Mutations in an antibody Fv designed against a BrnT family toxin

The target was a BrnT family toxin from Actinomycetes, possibly a single domain of it: MELKWTDKNEAHIARHGVSPAEVEQALSGRPLVFLHGREHTIIAQGTTYAGRYLTIVLTESIDGSFYVVTARDMTLRELKTFRKKKQ

The starting Fv, numbered sequentially along each chain, was: VH: QVQLQQSGPRLVRPSQTLSLTCAISGDSDKTSFNRYSWIRQSPSRGLEWLGRTIFKIPGLNYYAVSVKSRITVNPDTSRNQFTLQLNSVTPEDTALYYCARSERLPGSLLYFKYWGQGTLVTVSS VL: QSALTQPASVSGSPGQSITISCTGTSSDVEYYYFGSWYQQHPDKAPKVLLYDVNKRASGVSSRFSGSKSGNTASLTISGLQAEDQADYHCSSVTSNKQTVFGGGTKLTVL

Backbone model:
């Protein structure tokens, strides 16, 4: 999955203490879960190499790369559901 | 090499649902987020893109404005296929229907690299 | 009908060069990102010639070239051959992620 990074979205996820590297790790690993978001967005849920559980919101760009709208730690409800799923 | 094989009925009555299937073979890259589309062709309207899906991300679909109230494109990763459902058809939906796979290269726009063989669907009483 | 305008037909003699235009109508709130050109022989599926305006797909002759100026993309075919006689379709993506095709151009090689 090719991600589109800008100064804007890097600064936005930094407010949640999330780096682009952590997002890349969570999206490259297993298990990785995709859920429907609002208005053509995708919710991706994955784990960093350090074991951090992330919820990542993506949208498809014109060139087919994915723009990171936001990234944050999973809620407890999200984590419970994520742990039950298999890759 | 990637091949797209279409199947489905060639005659559909007005008001019914047109359903077509596109089976995908020869693709060993299961990690790619490939885009699959339905495109139709008629003498009066030429080529007309209907919609697309991303095979690994169900629910990220884009549909042509002209059909978005009637269309569903469904990926089926377990059968390595995807389907078109077009509801409430009229004779205006008579066309040659293609499935196609888009290719994306880093820094490039999507383009339709692989095409199915085409299925002529007639909507008639 | 189509948001992309192509001439209905063009013709040329063997060895000549021809150019097929594809112009987006920009009166709407949408922008056109010109992408690709397809060749279609009778009773065949379309085959991609160019993507990203001017990049040739694998196996496509260097006789096919593309350019863009403003809201118009162009396909140029040099050294026309009989087998170039076909329909040619342009395609773009809009800012609303709609894929659109031109109405098509029938090329006749005389």
């Amino acid at each position: 999955m090719e991600l589109k990074w800008t100064d804007k979205n890097e600064a936005h996820i930094a407010r949640h203490g999330v780096s682009p590297a952590e997002v890349e790790q969570a999206l490259s690993g297993r298990p990785l879960v995709f859920l429907h978001g609002r208005e053509h967005t995708i919710i991706a849920q994955g784990t960093t190499y350090a074991g951090r559980y992330l919820t990542i919101v993506l949208t498809e760009s014109i060139d087919g790369s994915f723009y990171v709208v936001t990234a944050r730690d999973m809620t407890l409800r999200e984590l419970k559901t994520f742990r039950k799923k298999k890759q | 090499q990637v091949q797209l094989q279409q199947s489905g009925p060639r005659l559909v009555r007005p008001s019914q649902t047109l359903s077509l299937t596109c089976a995908i073979s020869g693709d060993s890259d299961k990690t790619s987020f490939n885009r699959y589309s339905w495109i139709r062709q008629s003498p009066s309207r030429g080529l007309e893109w209907l919609g697309r899906t991303i095979f690994k991300i169900p629910g990220l679909n884009y549909y042509a404005v002209s059909v978005k109230s009637r269309i569903t494109v469904n990926p089926d990763t377990s059968r390595n296929q995807f389907t078109l459902q077009l509801n409430s058809v009229t004779p205006e939906d008579t066309a040659l229907y293609y499935c196609a796979r888009s290719e994306r290269l880093p820094g490039s726009l999507l383009y339709f690299k692989y095409w199915g063989q085409g299925t002529l669907v007639t909507v008639s009483s | 009908q189509s948001a992309l305008t192509q001439p209905a037909s063009v013709s040329g003699s063997p060895g000549q060069s021809i150019t097929i235009s594809c112009t987006g109508t920009s009166s709407d709130v949408e922008y056109y990102y010109f992408g690709s050109w397809y060749q279609q022989h009778p009773d065949k599926a379309p085959k991609v010639l160019l993507y990203d305006v001017n990049k040739r797909a694998s196996g496509v002759s260097s006789r096919f070239s593309g350019s863009k100026s403003g809201n118009t993309a162009s396909l140029t075919i040099s050294g026309l051959q009989a087998e170039d006689q076909a329909d040619y379709h342009c395609s773009s993506v809009t800012s609303n992620k709609q894929t659109v095709f031109g109405g098509g151009t029938k090329l006749t090689v005389l």

All structures and binding outcomes here were predicted, with no experimental measurement behind them.

Round 1 tested heavy Arg52His + Gly107Phe. Arg52 had formed a salt bridge with target Glu60, and Gly107 had grazed target Glu2. The variant ranked far worse than the starting design, which remained the parent. It could not be placed reliably on the target, so contacts offered no explanation.

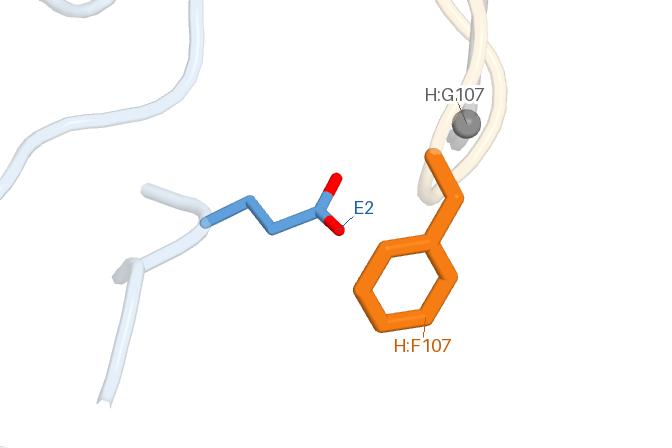
Heavy Gly107Phe near target Glu2, with the old side chain gray, the new one orange and the target blue. Dashes in these pictures mark polar contacts in a single prediction; a bond that most other predictions lack is treated as absent in the text.

Round 2 made heavy Ile54Lys + Arg104His. Ile54 had rested on target Phe66, while Arg104 had salt-bridged target Glu2 and Asp63 and touched Gly64 and Ser65. Weaker binding was predicted. Lys54 made no steady contact and His104 offered hydrogen bonds but no salt bridges, so lost packing or lost charge may have been responsible.

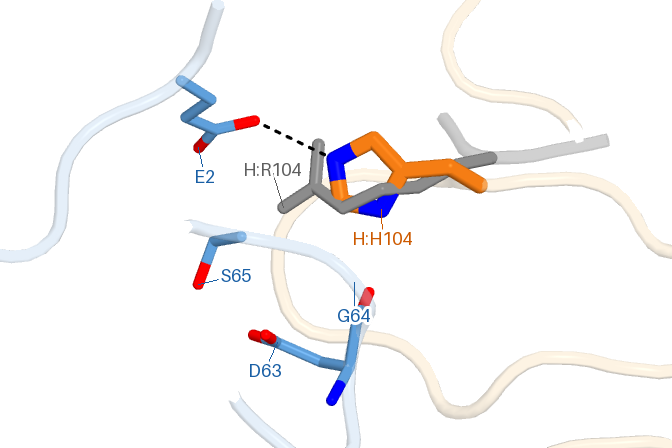
Heavy Arg104His with target Glu2, Asp63, Gly64 and Ser65.

In round 3, heavy Arg104Lys + Leu110Pro replaced the same arginine and a leucine without steady contacts. This design ranked better and became the parent. Lys104 kept the target Glu2 bridge and Gly64 contact, and Pro110 brushed target Asp63 and Gly64. The contacts did not explain the gain, though proline may have stiffened the loop.

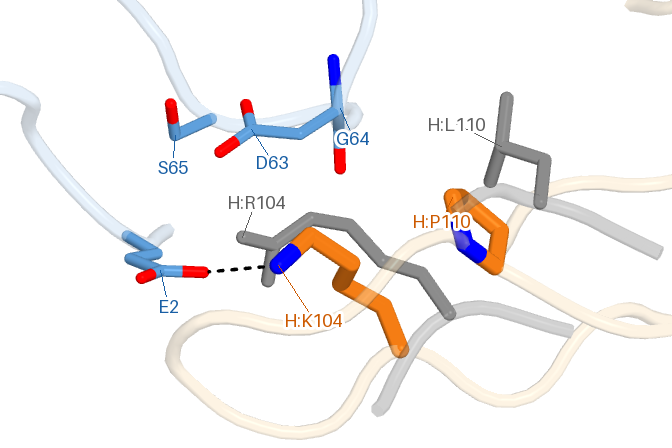
Heavy Arg104Lys + Leu110Pro with target Glu2, Asp63, Gly64 and Ser65.

Round 4 combined heavy Ser108Val + light Lys97Arg. Ser108 had skimmed target Asp63, while Lys97 had hydrogen-bonded to the target Glu60 backbone and touched Ile62. The ranking barely moved, and the parent was kept. Both replacements reproduced the old contacts, suggesting that either basic residue suited light 97.

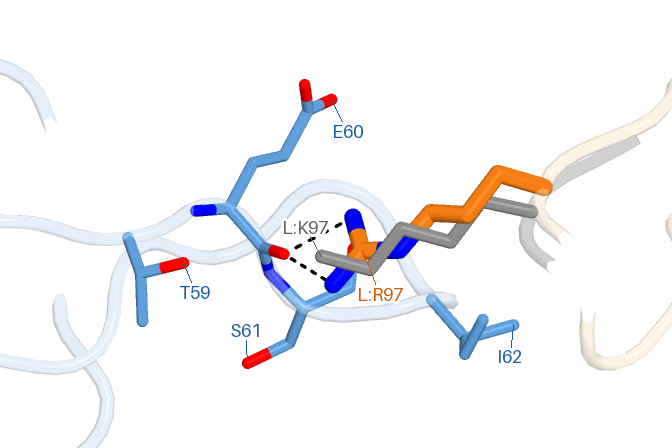
Light Lys97Arg with target Thr59, Glu60, Ser61 and Ile62.

Round 5 introduced heavy Arg35Lys + Pro58Glu. Arg35 had engaged target Glu60 and the Gly64 backbone, and Pro58 had leaned on target Phe34. The variant was expected to be a weaker binder. Lys35 retained both polar interactions, whereas Glu58 exchanged Phe34 for a backbone hydrogen bond to target His36. Acid near an acidic surface, or a looser loop, may have been the cost.

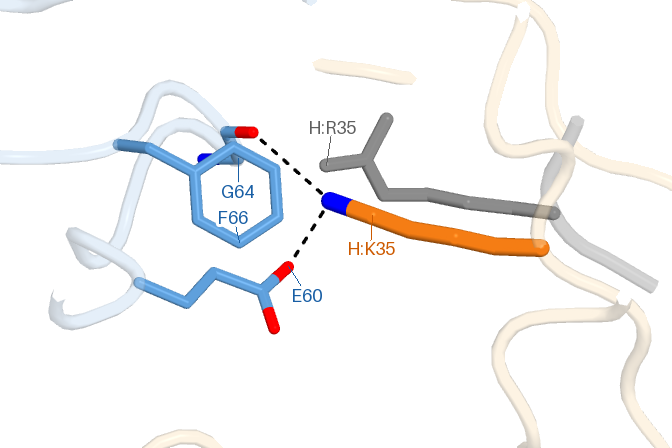
Heavy Arg35Lys with target Glu60, Gly64 and Phe66.

Heavy Pro58Val + Leu60Trp followed in round 6, replacing that proline and a leucine lying against target Ile42 and Phe66. Predicted binding was essentially unchanged. Val58 only grazed target His36, while Trp60 spread over target His36, His40, Ile42 and Glu60. The wider coverage brought no net benefit in this pairing.

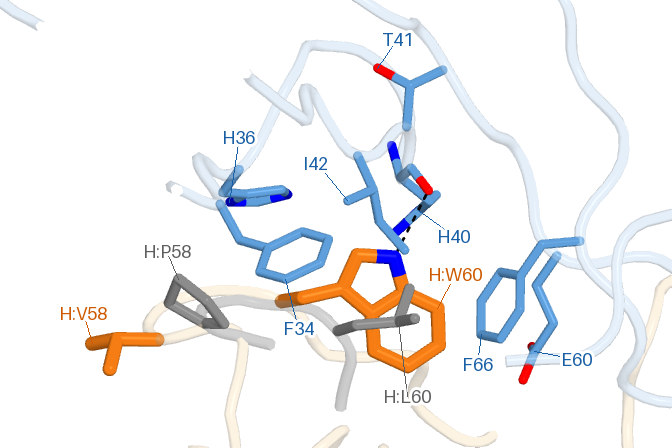
Heavy Pro58Val + Leu60Trp with target Phe34, His36, His40, Ile42 and Glu60.

Round 7 tried heavy Leu60Val + light Val93Met, altering the same leucine and a valine that touched target Ile62. It ranked level with the parent. Val60 kept target Ile42, and Met93 kept Ile62. Heavy Arg52 lost its bridge to target Glu60, suggesting that this bridge was dispensable here.

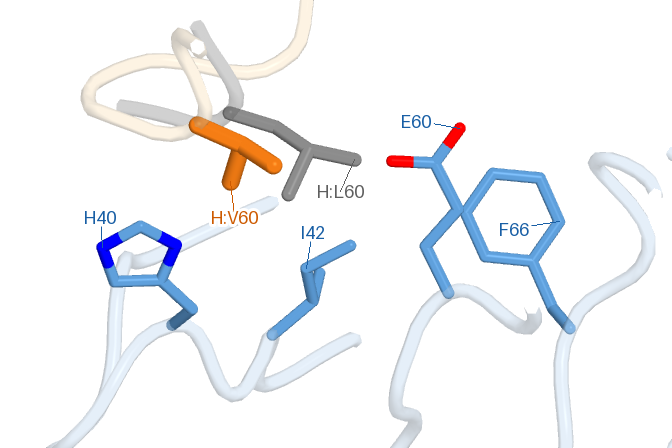
Heavy Leu60Val with target His40, Ile42, Glu60 and Phe66.

Round 8 made heavy Phe33Leu + Arg35Gln + Leu60Tyr. On the target, Phe33 had contacted Met1 and Phe34, Arg35 Glu60 and Gly64, and Leu60 Ile42 and Phe66. The design was predicted to bind more tightly and became the parent. Leu33 additionally reached target Phe66, while Gln35 largely withdrew. Tyr60 covered target His36, His40 and Ile42 and hydrogen-bonded to Glu60. Its ring and hydroxyl plausibly suited this partly polar patch, but no mutation was isolated.

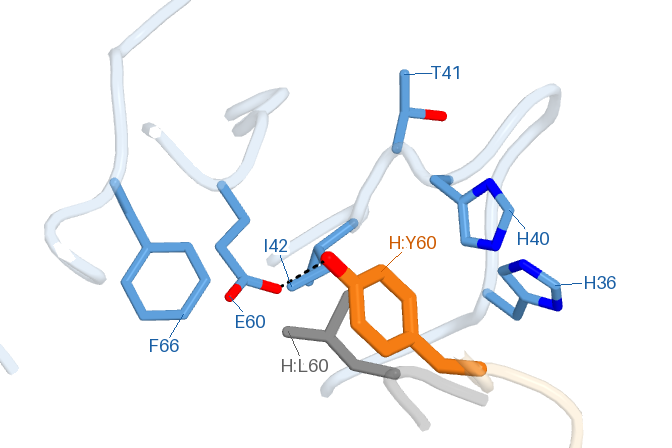
Heavy Leu60Tyr with target His36, His40, Ile42, Glu60 and Phe66.

Round 9 tested heavy Lys30Asp + Lys104Met. Lys30 had scarcely reached target Arg30, whereas Lys104 had salt-bridged target Glu2. Much weaker binding was predicted. Asp30 stayed peripheral and Met104 merely brushed target Gly64. As with histidine earlier, losing the positive charge beside Glu2 was a likely cause.

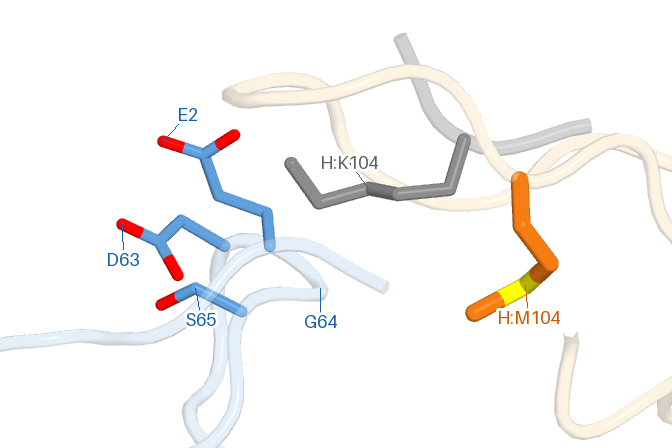
Heavy Lys104Met with target Glu2, Asp63, Gly64 and Ser65.

Round 10 combined heavy Ile57Val + Tyr60Thr + Leu109Ile. Ile57 had touched target Phe34, His36 and Ile42, Tyr60 the adjoining patch, and Leu109 target Asp63. The variant ranked far worse. Val57 and Ile109 preserved their predecessors' contacts, but Thr60 reached only target His40, and heavy Gly59 lost its backbone bond to target His36. Removing the tyrosine seemed the likeliest explanation.

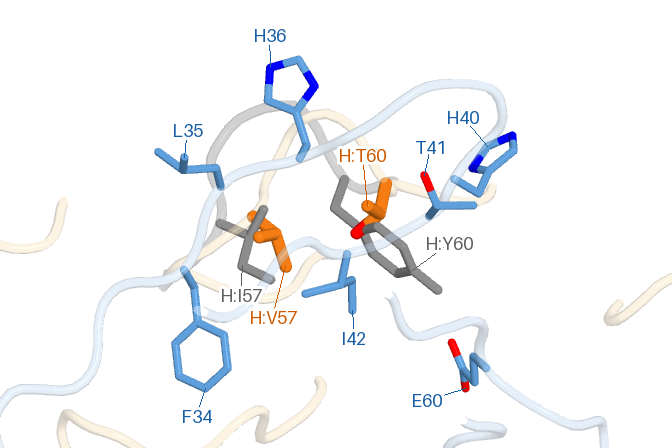
Heavy Ile57Val + Tyr60Thr with target Phe34, His36, His40, Ile42 and Glu60.

In round 11, heavy Leu105Pro + Ser108Met changed residues in glancing contact with target Glu2 and Asp63, respectively. Expected binding stayed about the same. The new side chains were equally marginal, which probably explained the tolerance.

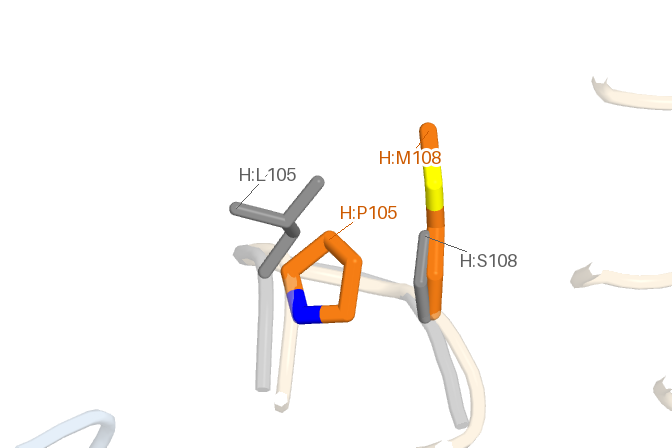
Heavy Leu105Pro + Ser108Met, with no target residue close enough to draw.

Round 12 introduced heavy Tyr60Leu + Pro110Arg. Tyr60 had hydrogen-bonded to target Glu60, and Pro110 had skimmed target Asp63 and Gly64. This pair ranked worse. Leu60 still touched target His36, His40 and Ile42 but lacked the hydrogen bond. Arg110 bridged to Glu60 while heavy Arg52 let go, so the new bridge may only have displaced an existing one.

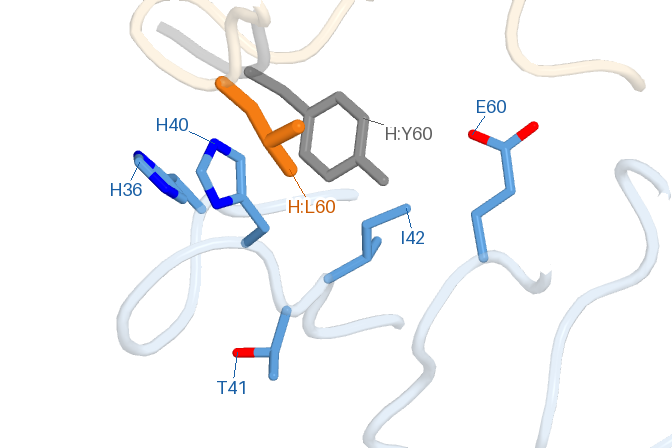
Heavy Tyr60Leu with target His36, His40, Ile42 and Glu60.

Round 13 made heavy Leu105Glu + Ser108Thr, again at the fringes of target Glu2 and Asp63. No appreciable change in binding was predicted. Both residues remained peripheral, and added packing by heavy Lys104 against target Glu2 and Ser65 brought no evident advantage.

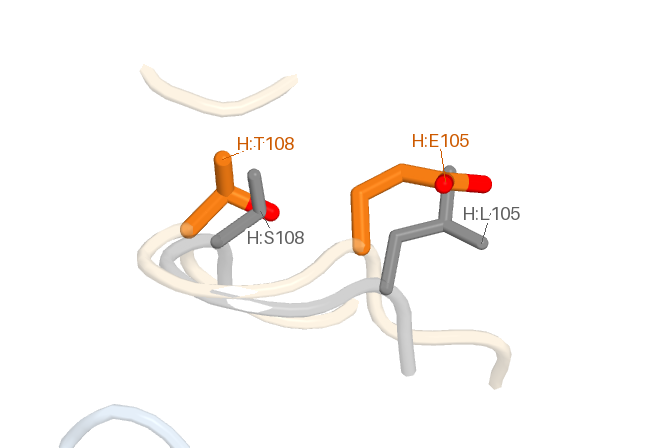
Heavy Leu105Glu + Ser108Thr, with no target residue near enough to show.

Round 14 tested heavy Ile54Lys + Gly107Tyr. Ile54 had lightly touched target Ile42 and Phe66, and the Gly107 backbone had hydrogen-bonded to target Glu2. A weaker binder was expected. Tyr107 kept that bond, and Lys54 lay against Ile42 and Phe66 while taking the target Glu60 bridge from heavy Arg52. Charge beside hydrophobic residues, or loss of glycine's flexibility, could have been unfavorable.

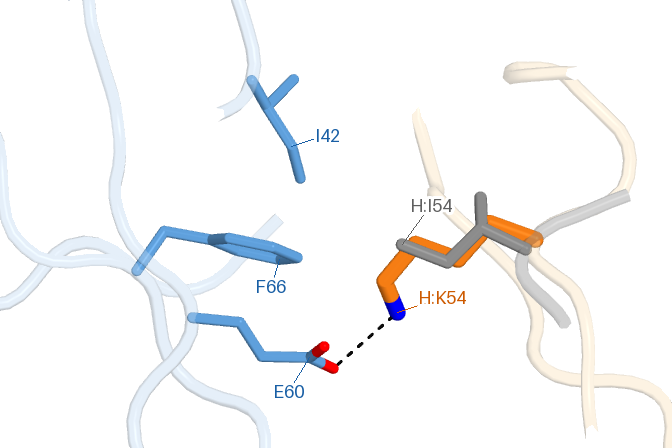
Heavy Ile54Lys with target Ile42, Glu60 and Phe66.

Round 15 paired heavy Leu33Phe + light Lys97Gln. Leu33 had contacted target Met1, Phe34 and Phe66, and Lys97 had bonded to the target Glu60 backbone. The variant was predicted to bind much more weakly. Phe33 missed Phe66, while Gln97 kept the hydrogen bond but removed a positive charge near acidic target residues. Either loss might have contributed.

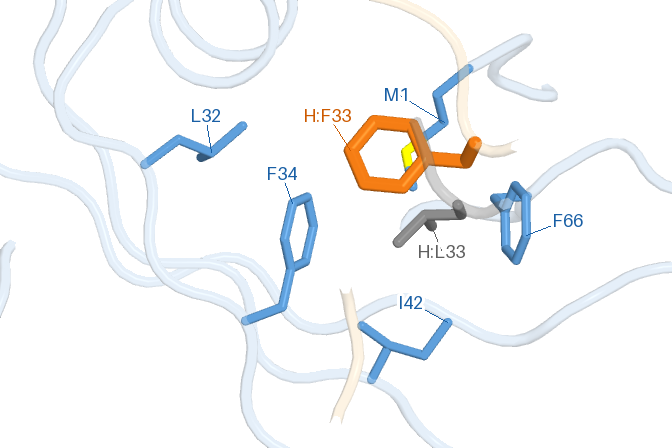
Heavy Leu33Phe with target Met1, Leu32, Phe34, Ile42 and Phe66.

In round 16, heavy Gly107Leu + Ser108Tyr replaced the glycine bonded to target Glu2 and the serine grazing target Asp63. The design ranked worse. Its unchanged contacts gave no reason, although the loop may have favored glycine at 107, where every bulky replacement had accompanied a decline.

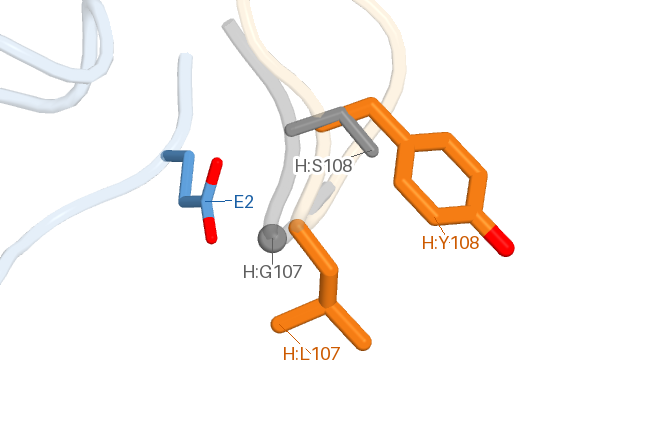
Heavy Gly107Leu + Ser108Tyr with target Glu2.

Round 17 combined heavy Pro106Lys + light Val93Arg. The old residues had only brushed target Glu2 and Ile62, respectively. Tighter binding was predicted, and the variant became the parent. Lys106 settled against Glu2, while Arg93 salt-bridged target Glu60, lay against Ile62 and hydrogen-bonded to its backbone. Both added charges plausibly complemented the acidic surface, though their effects were not separated.

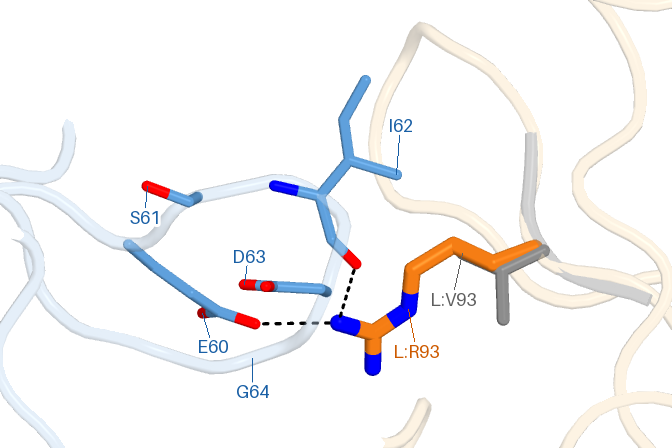
Light Val93Arg with target Glu60, Ser61, Ile62, Asp63 and Gly64.

Round 18 tried heavy Ser32Asp + Glu103Tyr. Ser32 had grazed target Met1, and Glu103 had made no steady contact. The ranking was about the same, so the parent stayed. Asp32 salt-bridged target Arg30 and touched Phe34, while Tyr103 remained unengaged. The bridge may have repaid little more than the cost of shedding water.

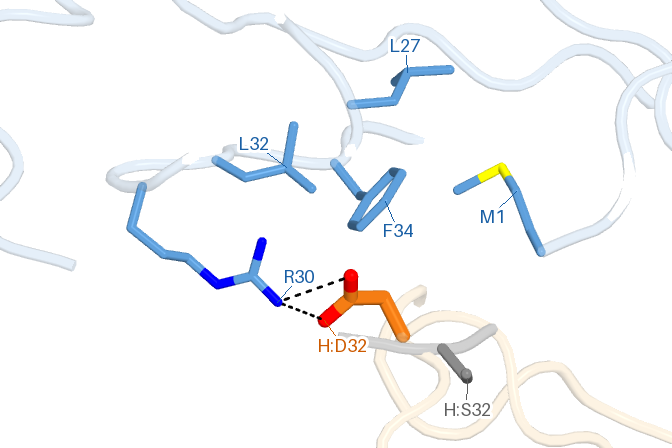
Heavy Ser32Asp with target Met1, Arg30 and Phe34.

The best design was that of round 17, which ranked far better than the start and had a confidently predicted interface. It carried heavy Phe33Leu + Arg35Gln + Leu60Tyr + Arg104Lys + Pro106Lys + Leu110Pro and light Val93Arg: VH: QVQLQQSGPRLVRPSQTLSLTCAISGDSDKTSLNQYSWIRQSPSRGLEWLGRTIFKIPGYNYYAVSVKSRITVNPDTSRNQFTLQLNSVTPEDTALYYCARSEKLKGSLPYFKYWGQGTLVTVSS VL: QSALTQPASVSGSPGQSITISCTGTSSDVEYYYFGSWYQQHPDKAPKVLLYDVNKRASGVSSRFSGSKSGNTASLTISGLQAEDQADYHCSSRTSNKQTVFGGGTKLTVL

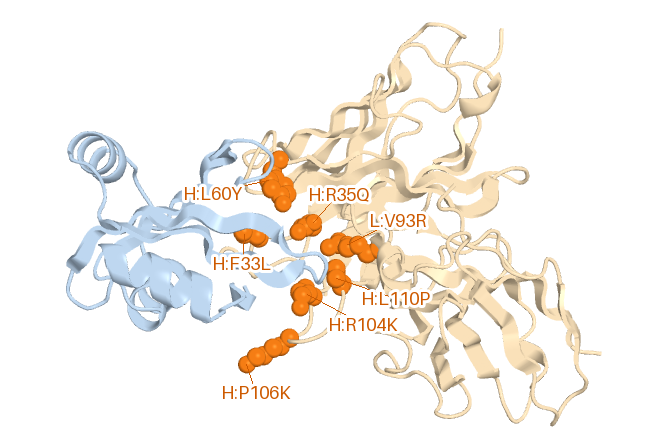
The final complex, with the target pale blue, the binder pale orange and side chains that differ from the start as orange spheres.

Overall, the predictions favored hydrophobic packing combined with well-placed positive charge, although mutations always came in groups and individual preferences remained inferences. Aliphatic heavy Leu33, Ile54 and Ile57 together covered target Met1, Phe34, Ile42 and Phe66. Tyrosine appeared to suit heavy 60, spanning target His36, His40 and Ile42 while bonding to Glu60, and the backbones of heavy Gly59 and Asn61 held the two histidines. Basic side chains were favored at heavy 104 and 106, facing target Glu2, and at heavy 52 and light 93 and 97, around target Glu60. Light Tyr33 and heavy Leu109 added packing against target Ile62 and Asp63, respectively.

The predictions argued against bulk at heavy 107, lysine at heavy 54, threonine at heavy 60, and removing the charge at heavy 52, heavy 104 or light 97. New cations that merely took target Glu60 from heavy Arg52 also accompanied worse rankings. Changes at peripheral heavy 105 and 108 offered no predicted gain.